The target is a DUF3553 domain-containing protein from a Deltaproteobacteria bacterium.

Target sequence: MKRRPSGTWAPLPPPRYQAWEEASRGADLSQPLPYRPGDSYQVGQVIEHPRFGVGIVQGRKGHVLYVVFPDDTRRLVTGREK

Starting antibody Fv, numbered sequentially along each chain: VH: EVQLVQSGPELKKPGASVKVSCKASGYTFTRYSINWVRQAPGQGLEWMGWIYARTGSTTYADDFKGRFVFSLDTSVSTAYLQISSLKAEDTAVYYCERFKAENNWGQGTLVTVSS VL: DIQVTQSPSSLSASVGDRVTITCITSTDDFSKINWYQQKPGKVPKLLISGTTNLRPGVPSRFSGSGSGTDFTLTISSLQPEDVATYYCLQDGPEILTFGQGTKVEIK

Structure prediction before any mutation:
């Protein structure tokens, strides 16, 4: 829901994503899925990026995947849903 | 305390090879990538590529595909840069770097290539 | 083919001046921007990470801003010890690209 006065455009607030400590609590980090830009992923999946290491999918909007890593949160390219 | 300690300076002739080492300490080596950065005398910084310490996966910048090879020895938390068929234009300082919240650069290794 | 263009390539300013250095990327590839300071004979020093995050021990006169493809490093009040070359780095998910650098001098 937008909270701004009429006549001004503002982006919606970003989705509230978990920090690494919260997201990794209870997660099984031992068998991450390989991250590939053409693949699709679901929230909660554990992936391994070839540079950033093991991360946890937090959300998806279009072709943008939101992934939390131990000390960074990144937007990554993702494939189309089928 | 995170440290990246590089091997000492090298003086080489054209056509030779060189292997620069970068020993890491103070963090879990296999959780991060090591980046290599070149700086020729009086010039800017150039990113050469990275190697992911857990898997050995590499990416090279376009200008560094060929004679430049990254490798690892995870048993001693060490990354390597090997340059073959050295040319005079390879004369530069070569840095290793972790590119994370604690920006940790090695001290640099001067490689000089002269006939 | 990713390019990162810094401007200006050099500048000369007086102590106390506000200095602005810009970094334009050729694509928005979901990168974060780091800013580095390098003094002659020294290793580069990280000033700003993640576009806006001032690193511990860096004076508060340094700040970073921007989004998309347009990014800025600002020195609110230039000091003599700020004489250096400054680099932006586009820290992308697959590749990283340095800007060409901006040499800052005191006039």

All structures and binding effects are computed rather than measured, and may be mistaken.

## Candidate 1

Glycine takes the place of heavy-chain Lys100, which forms a salt bridge with target Asp71, and tyrosine that of light-chain Asp28, which has no lasting target contact. The variant is predicted to be an improved binder and becomes the incumbent. Gly100 only grazes target Asp71, and Tyr28 target Arg75, while light-chain Phe30 loses its packing on target Leu76. However, heavy-chain Tyr32 now packs against Asp71 and heavy-chain Arg98 forms a salt bridge with it, so removing the lysine may give its neighbours access to this acid.

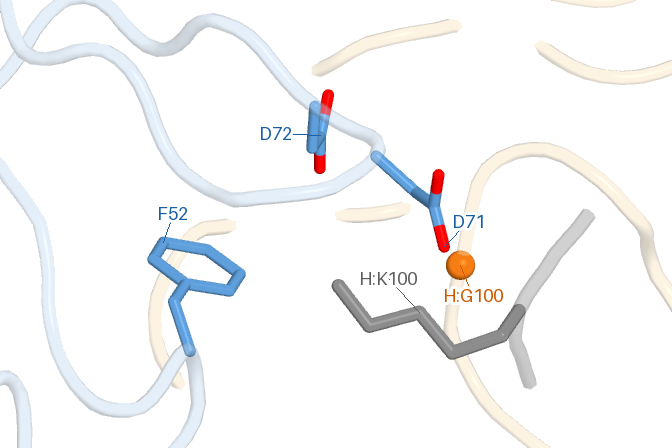
Glycine in place of heavy-chain Lys100 near target Phe52, Asp71 and Asp72, with the old side chain gray, the new orange and the target's residues blue. Here and below, any dashes link polar atoms that lie close in one sampled model; the description keeps to bonds found in a majority of the models.

## Candidate 2

Arginine replaces heavy-chain Gly100, which grazes target Asp71, while tyrosine and tryptophan replace light-chain Pro93 and Leu96, which rest against target Phe52 and Arg51 respectively. This variant is computed to be a far worse binder than the incumbent. No reliable pose emerges, though three bulkier side chains may crowd the interface.

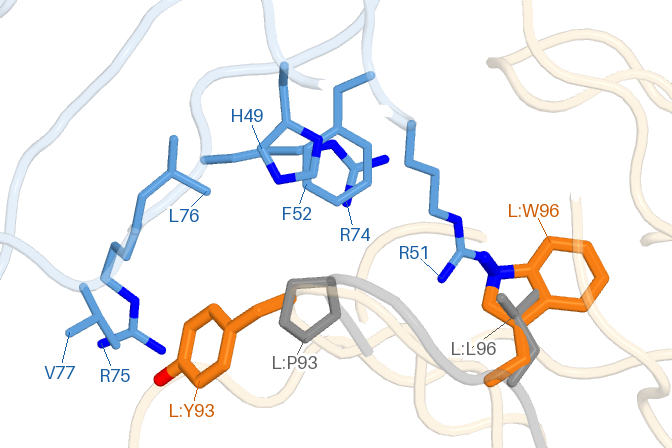
Tyrosine and tryptophan in place of light-chain Pro93 and Leu96, with target His49, Arg51, Phe52 and Arg74.

## Candidate 3

Aspartate replaces heavy-chain Phe99, which lies against target Arg51, Phe52 and Asp72. Serines replace heavy-chain Ala101, whose backbone hydrogen-bonds to that of target Asp71, and Glu102, which has no stable contact. If these substitutions are made, the antibody is expected to bind far better, and all are carried forward. Asp99 keeps the packing against Arg51 and adds a salt bridge, while the serines merely brush target Asp71 and Asp72. Pairing with the arginine plausibly helps, as may removing a glutamate near these target acids, but the contributions are not separated.

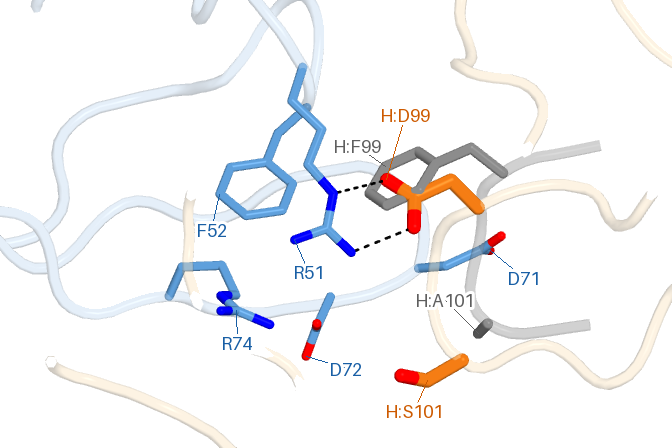
Aspartate and serine in place of heavy-chain Phe99 and Ala101, with target Arg51, Phe52, Asp71 and Asp72.

## Candidate 4

Histidine replaces heavy-chain Tyr52, which hydrogen-bonds to target Glu48 and packs against Glu48, Pro50 and Gly53. Glutamate replaces light-chain Asp91, a salt-bridge partner of target Arg51 and Arg74. With these in place, predicted binding is far weaker than for the incumbent. The complex cannot be modelled with confidence; the smaller ring may fall short of Glu48, or the longer acid may fit poorly between the arginines.

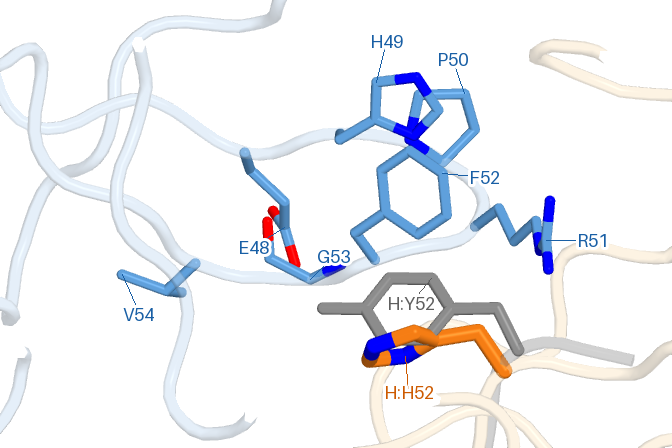
Histidine in place of heavy-chain Tyr52, with target Glu48 through Val54.

## Candidate 5

In the heavy chain, threonine replaces Arg31, which skims target Phe52 and Gly53; histidine replaces Tyr52, the partner of target Glu48; and tryptophan replaces Asp99, the partner of target Arg51. When these are modelled, the complex is greatly destabilized relative to the incumbent. No dependable pose results, but tryptophan cannot preserve the salt bridge, which is one likely cost.

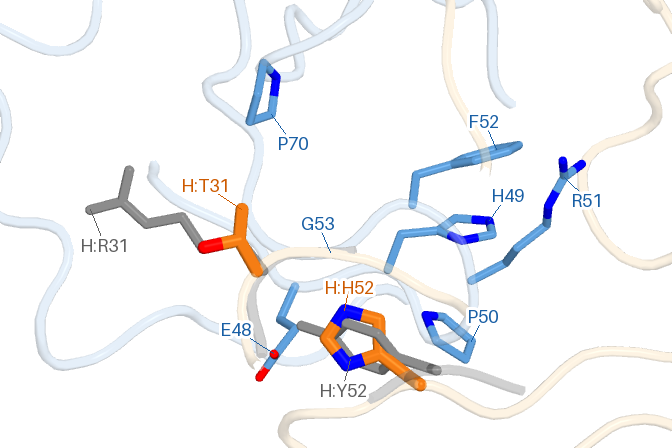
Histidine and threonine in place of heavy-chain Tyr52 and Arg31, with target Glu48, Pro50, Phe52 and Gly53.

## Candidate 6

Glutamate replaces heavy-chain Trp50, which covers target Pro50 and Arg51. In the light chain, isoleucine replaces Tyr28, now without steady contact, and tryptophan replaces Leu96, which also meets Arg51. The variant is predicted to be a severely compromised binder beside the incumbent. Its placement is uncertain, but disturbed packing around Arg51 is a reasonable suspicion.

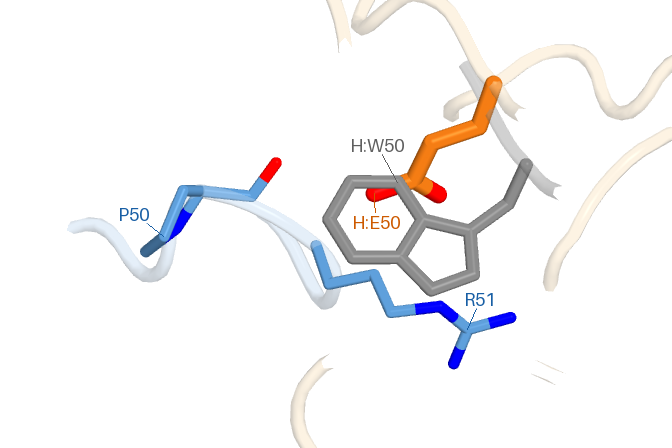
Glutamate in place of heavy-chain Trp50, with target Pro50 and Arg51.

## Candidate 7

This candidate has asparagine in place of heavy-chain Tyr52, which spans target Glu48, Pro50 and Gly53, and serine in place of the unengaged light-chain Tyr28. It is computed to be a worse binder than the incumbent. Asn52 hydrogen-bonds to the Pro50 backbone, which probably does not repay the loss of the ring's packing and the bond to Glu48.

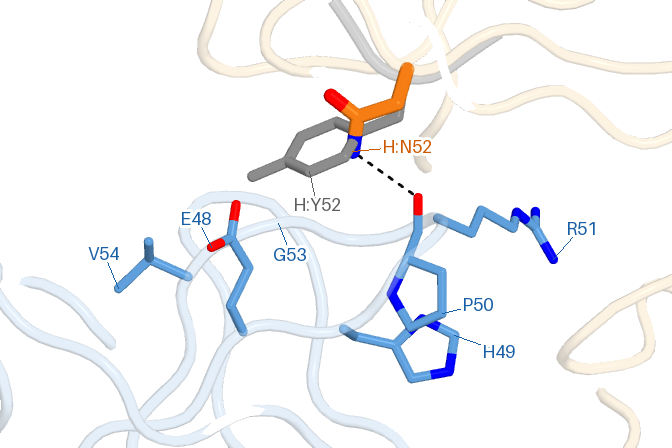
Asparagine in place of heavy-chain Tyr52, with target Glu48, Pro50 and Gly53.

## Candidate 8

Phenylalanine returns in place of heavy-chain Asp99, which pairs with target Arg51, and aspartate in place of light-chain Tyr28, which has no regular partner. If both are restored, the antibody is expected to bind far worse than the incumbent. Phe99 scarcely reaches target Arg51 and Asp71, and Asp28 only brushes target Arg75. This supports a role for the Asp99 salt bridge, although the light-chain substitution may contribute.

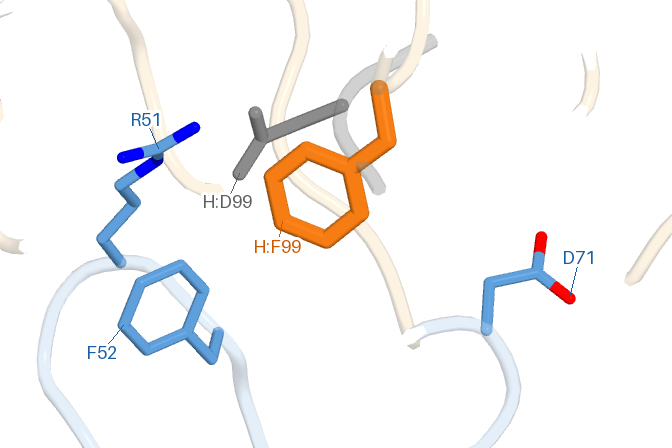
Phenylalanine in place of heavy-chain Asp99, with target Arg51, Phe52 and Asp71.

## Candidate 9

Histidine replaces light-chain Lys32, which forms a salt bridge with target Asp72 and a hydrogen bond to the target's Thr73 backbone. Glycine replaces light-chain Asp91, which pairs with target Arg51 and Arg74. With these in place, modelled binding is far weaker than for the incumbent. His32 instead hydrogen-bonds and packs with target Arg75, and Gly91 holds no contact. The lost salt bridges at both positions are the likely cause.

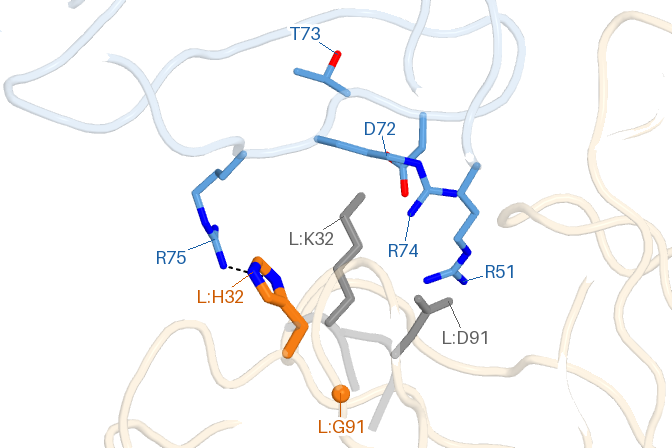
Histidine and glycine in place of light-chain Lys32 and Asp91, with target Arg51 and Asp72 through Arg75.

## Candidate 10

Glutamate replaces heavy-chain Asp99, which both packs and pairs with target Arg51, and phenylalanine replaces the unengaged light-chain Tyr28. When these are modelled, the complex is destabilized relative to the incumbent. Phe28 remains unengaged. Glu99 keeps the salt bridge but loses the packing and approaches target Asp72, suggesting that its extra methylene carries the charge into a repulsive neighbourhood.

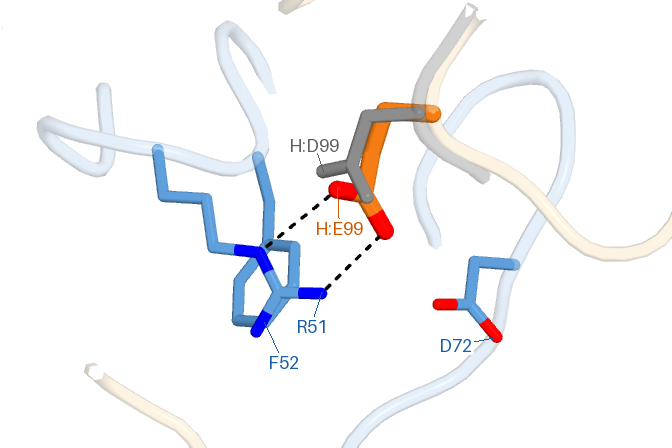
Glutamate in place of heavy-chain Asp99, with target Arg51, Phe52 and Asp72.

## Candidate 11

Isoleucine replaces heavy-chain Arg31, which skims target Phe52 and Gly53; threonine replaces heavy-chain Tyr52, the partner of target Glu48; and tyrosine replaces light-chain Ser31, which grazes target Arg75. The variant is predicted to be a compromised binder beside the incumbent. Ile31 packs against target Pro70, Tyr31 brushes target Arg74, and Thr52 hydrogen-bonds to the backbone of target Pro50. As with asparagine, a small polar residue seems not to make up for the lost ring.

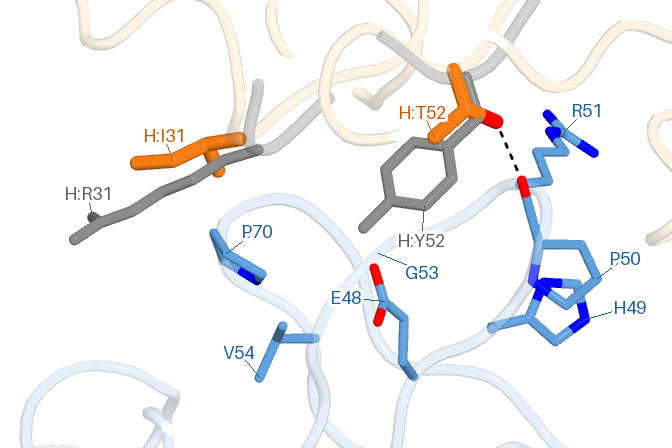
Threonine and isoleucine in place of heavy-chain Tyr52 and Arg31, with target Glu48, Pro50, Gly53 and Pro70.

## Candidate 12

Leucine replaces heavy-chain Arg31, at the edge of target Phe52 and Gly53, and arginine replaces heavy-chain Tyr52, which lies across target Glu48, Pro50 and Gly53. This variant is computed to be a far worse binder than the incumbent. Leu31 hardly meets Phe52. Arg52 forms a salt bridge with Glu48 and still touches Gly53, but no longer covers Pro50, so complementary charge appears insufficient without the tyrosine's fit.

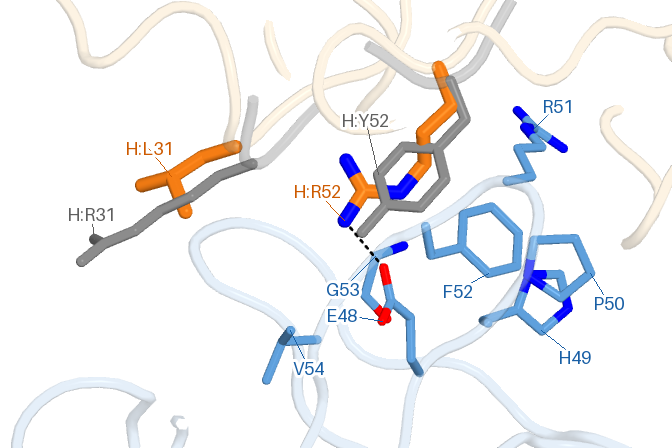
Arginine and leucine in place of heavy-chain Tyr52 and Arg31, with target Glu48 through Val54.

## Candidate 13

Leucine replaces light-chain Phe30, which sits against target Val64, Arg75, Leu76 and Val77, and glutamate replaces light-chain Pro93, whose backbone hydrogen-bonds to target Arg51. With these in place, predicted binding is about the same as for the incumbent, which is retained. Leu30 reaches only Arg75 and Leu76, whereas Glu93 keeps the backbone bond, packs against target His49 and Phe52, and hydrogen-bonds to His49. Gains and losses may cancel.

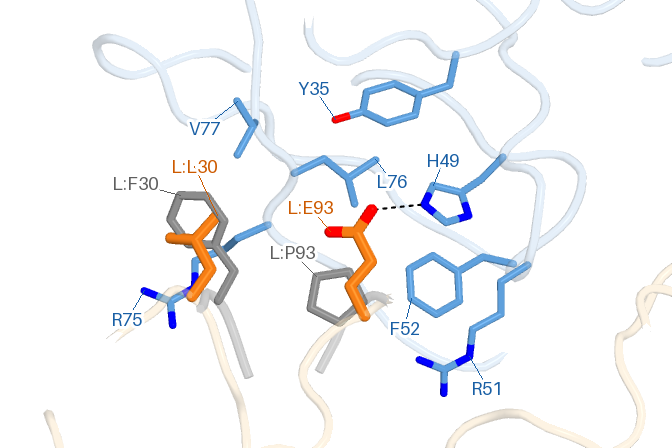
Leucine and glutamate in place of light-chain Phe30 and Pro93, with target His49, Arg51, Phe52 and Arg75 through Val77.

## Candidate 14

Lysine replaces heavy-chain Ser57, which grazes target Pro50, and leucine replaces light-chain Ile33, which has no lasting target contact. If these substitutions are made, the antibody is expected to bind better, and it becomes the incumbent. Lys57 packs against Pro50, probably through its long aliphatic stem. Leu33 remains unengaged, but nearby light-chain Phe30 gains a backbone hydrogen bond to target Arg74, so an indirect effect is also possible.

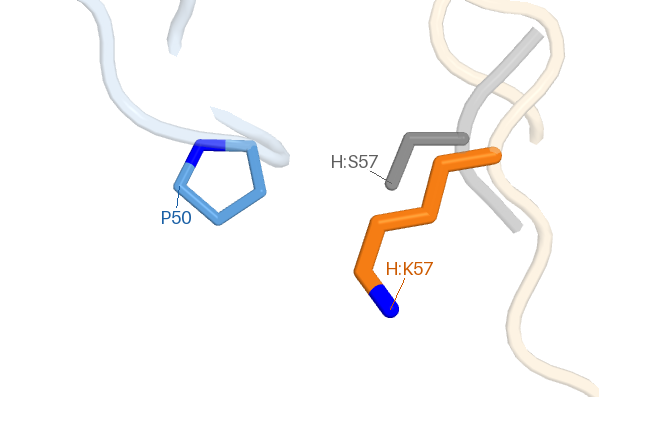
Lysine in place of heavy-chain Ser57, with target Pro50.

## Candidate 15

Methionine replaces heavy-chain Tyr32, which rests on target Pro70, and aspartate replaces heavy-chain Trp50, which covers target Pro50 and Arg51. When these are modelled, the complex is greatly destabilized relative to the incumbent. Met32 preserves the Pro70 contact. Asp50 trades packing for a salt bridge with Arg51, while heavy-chain Tyr52 and Arg54 lose their packing on target Pro50 and Glu48 respectively. The indole probably supports this whole patch in a way that an acid cannot.

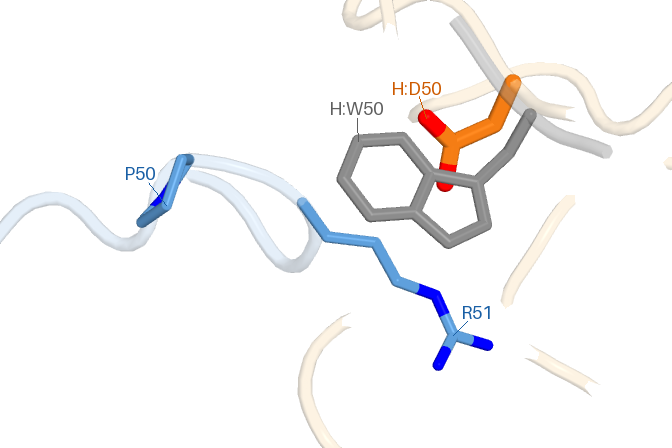
Aspartate in place of heavy-chain Trp50, with target Pro50 and Arg51.

## What the predictions favor

Candidate 14 is the best design overall and is predicted to bind far better than the start. It carries heavy-chain Lys57, Asp99, Gly100, Ser101 and Ser102, with light-chain Tyr28 and Leu33.

Final sequence: VH: EVQLVQSGPELKKPGASVKVSCKASGYTFTRYSINWVRQAPGQGLEWMGWIYARTGKTTYADDFKGRFVFSLDTSVSTAYLQISSLKAEDTAVYYCERDGSSNNWGQGTLVTVSS VL: DIQVTQSPSSLSASVGDRVTITCITSTYDFSKLNWYQQKPGKVPKLLISGTTNLRPGVPSRFSGSGSGTDFTLTISSLQPEDVATYYCLQDGPEILTFGQGTKVEIK

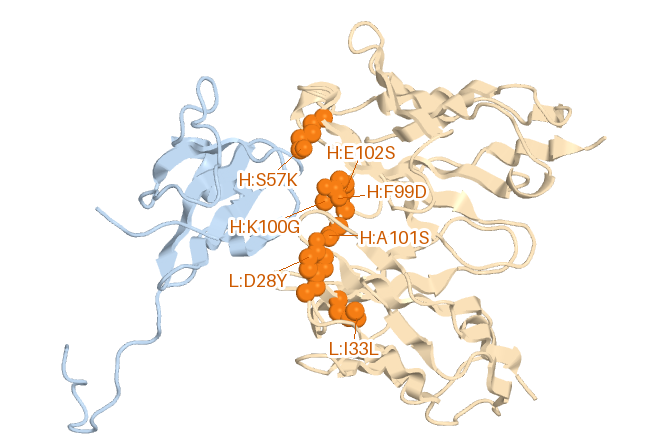
The final complex, with the target pale blue, the binder pale orange and side chains that differ from the start as orange spheres.

The predictions favor surrounding target Arg51 with both charge and packing: short acids at heavy-chain 99 and light-chain 91, with heavy-chain Trp50 and light-chain Leu96 as nonpolar neighbours. Around target Glu48 and Pro50, they favor heavy-chain Tyr52, which supplies a ring and a hydrogen bond, supported by Arg54 and a long side chain at 57. Target Asp71 and Asp72 are met by basic heavy-chain Arg98 and light-chain Lys32, with small residues at heavy-chain 100 to 102. Light-chain 30 offers a hydrophobic side chain to the target strand around Leu76.

Because substitutions always come in groups, each preference is an inference. The predictions nonetheless argue against replacing heavy-chain Tyr52, exchanging heavy-chain Trp50 for an acid, lengthening or removing either aspartate beside target Arg51, and placing tryptophan at light-chain 96.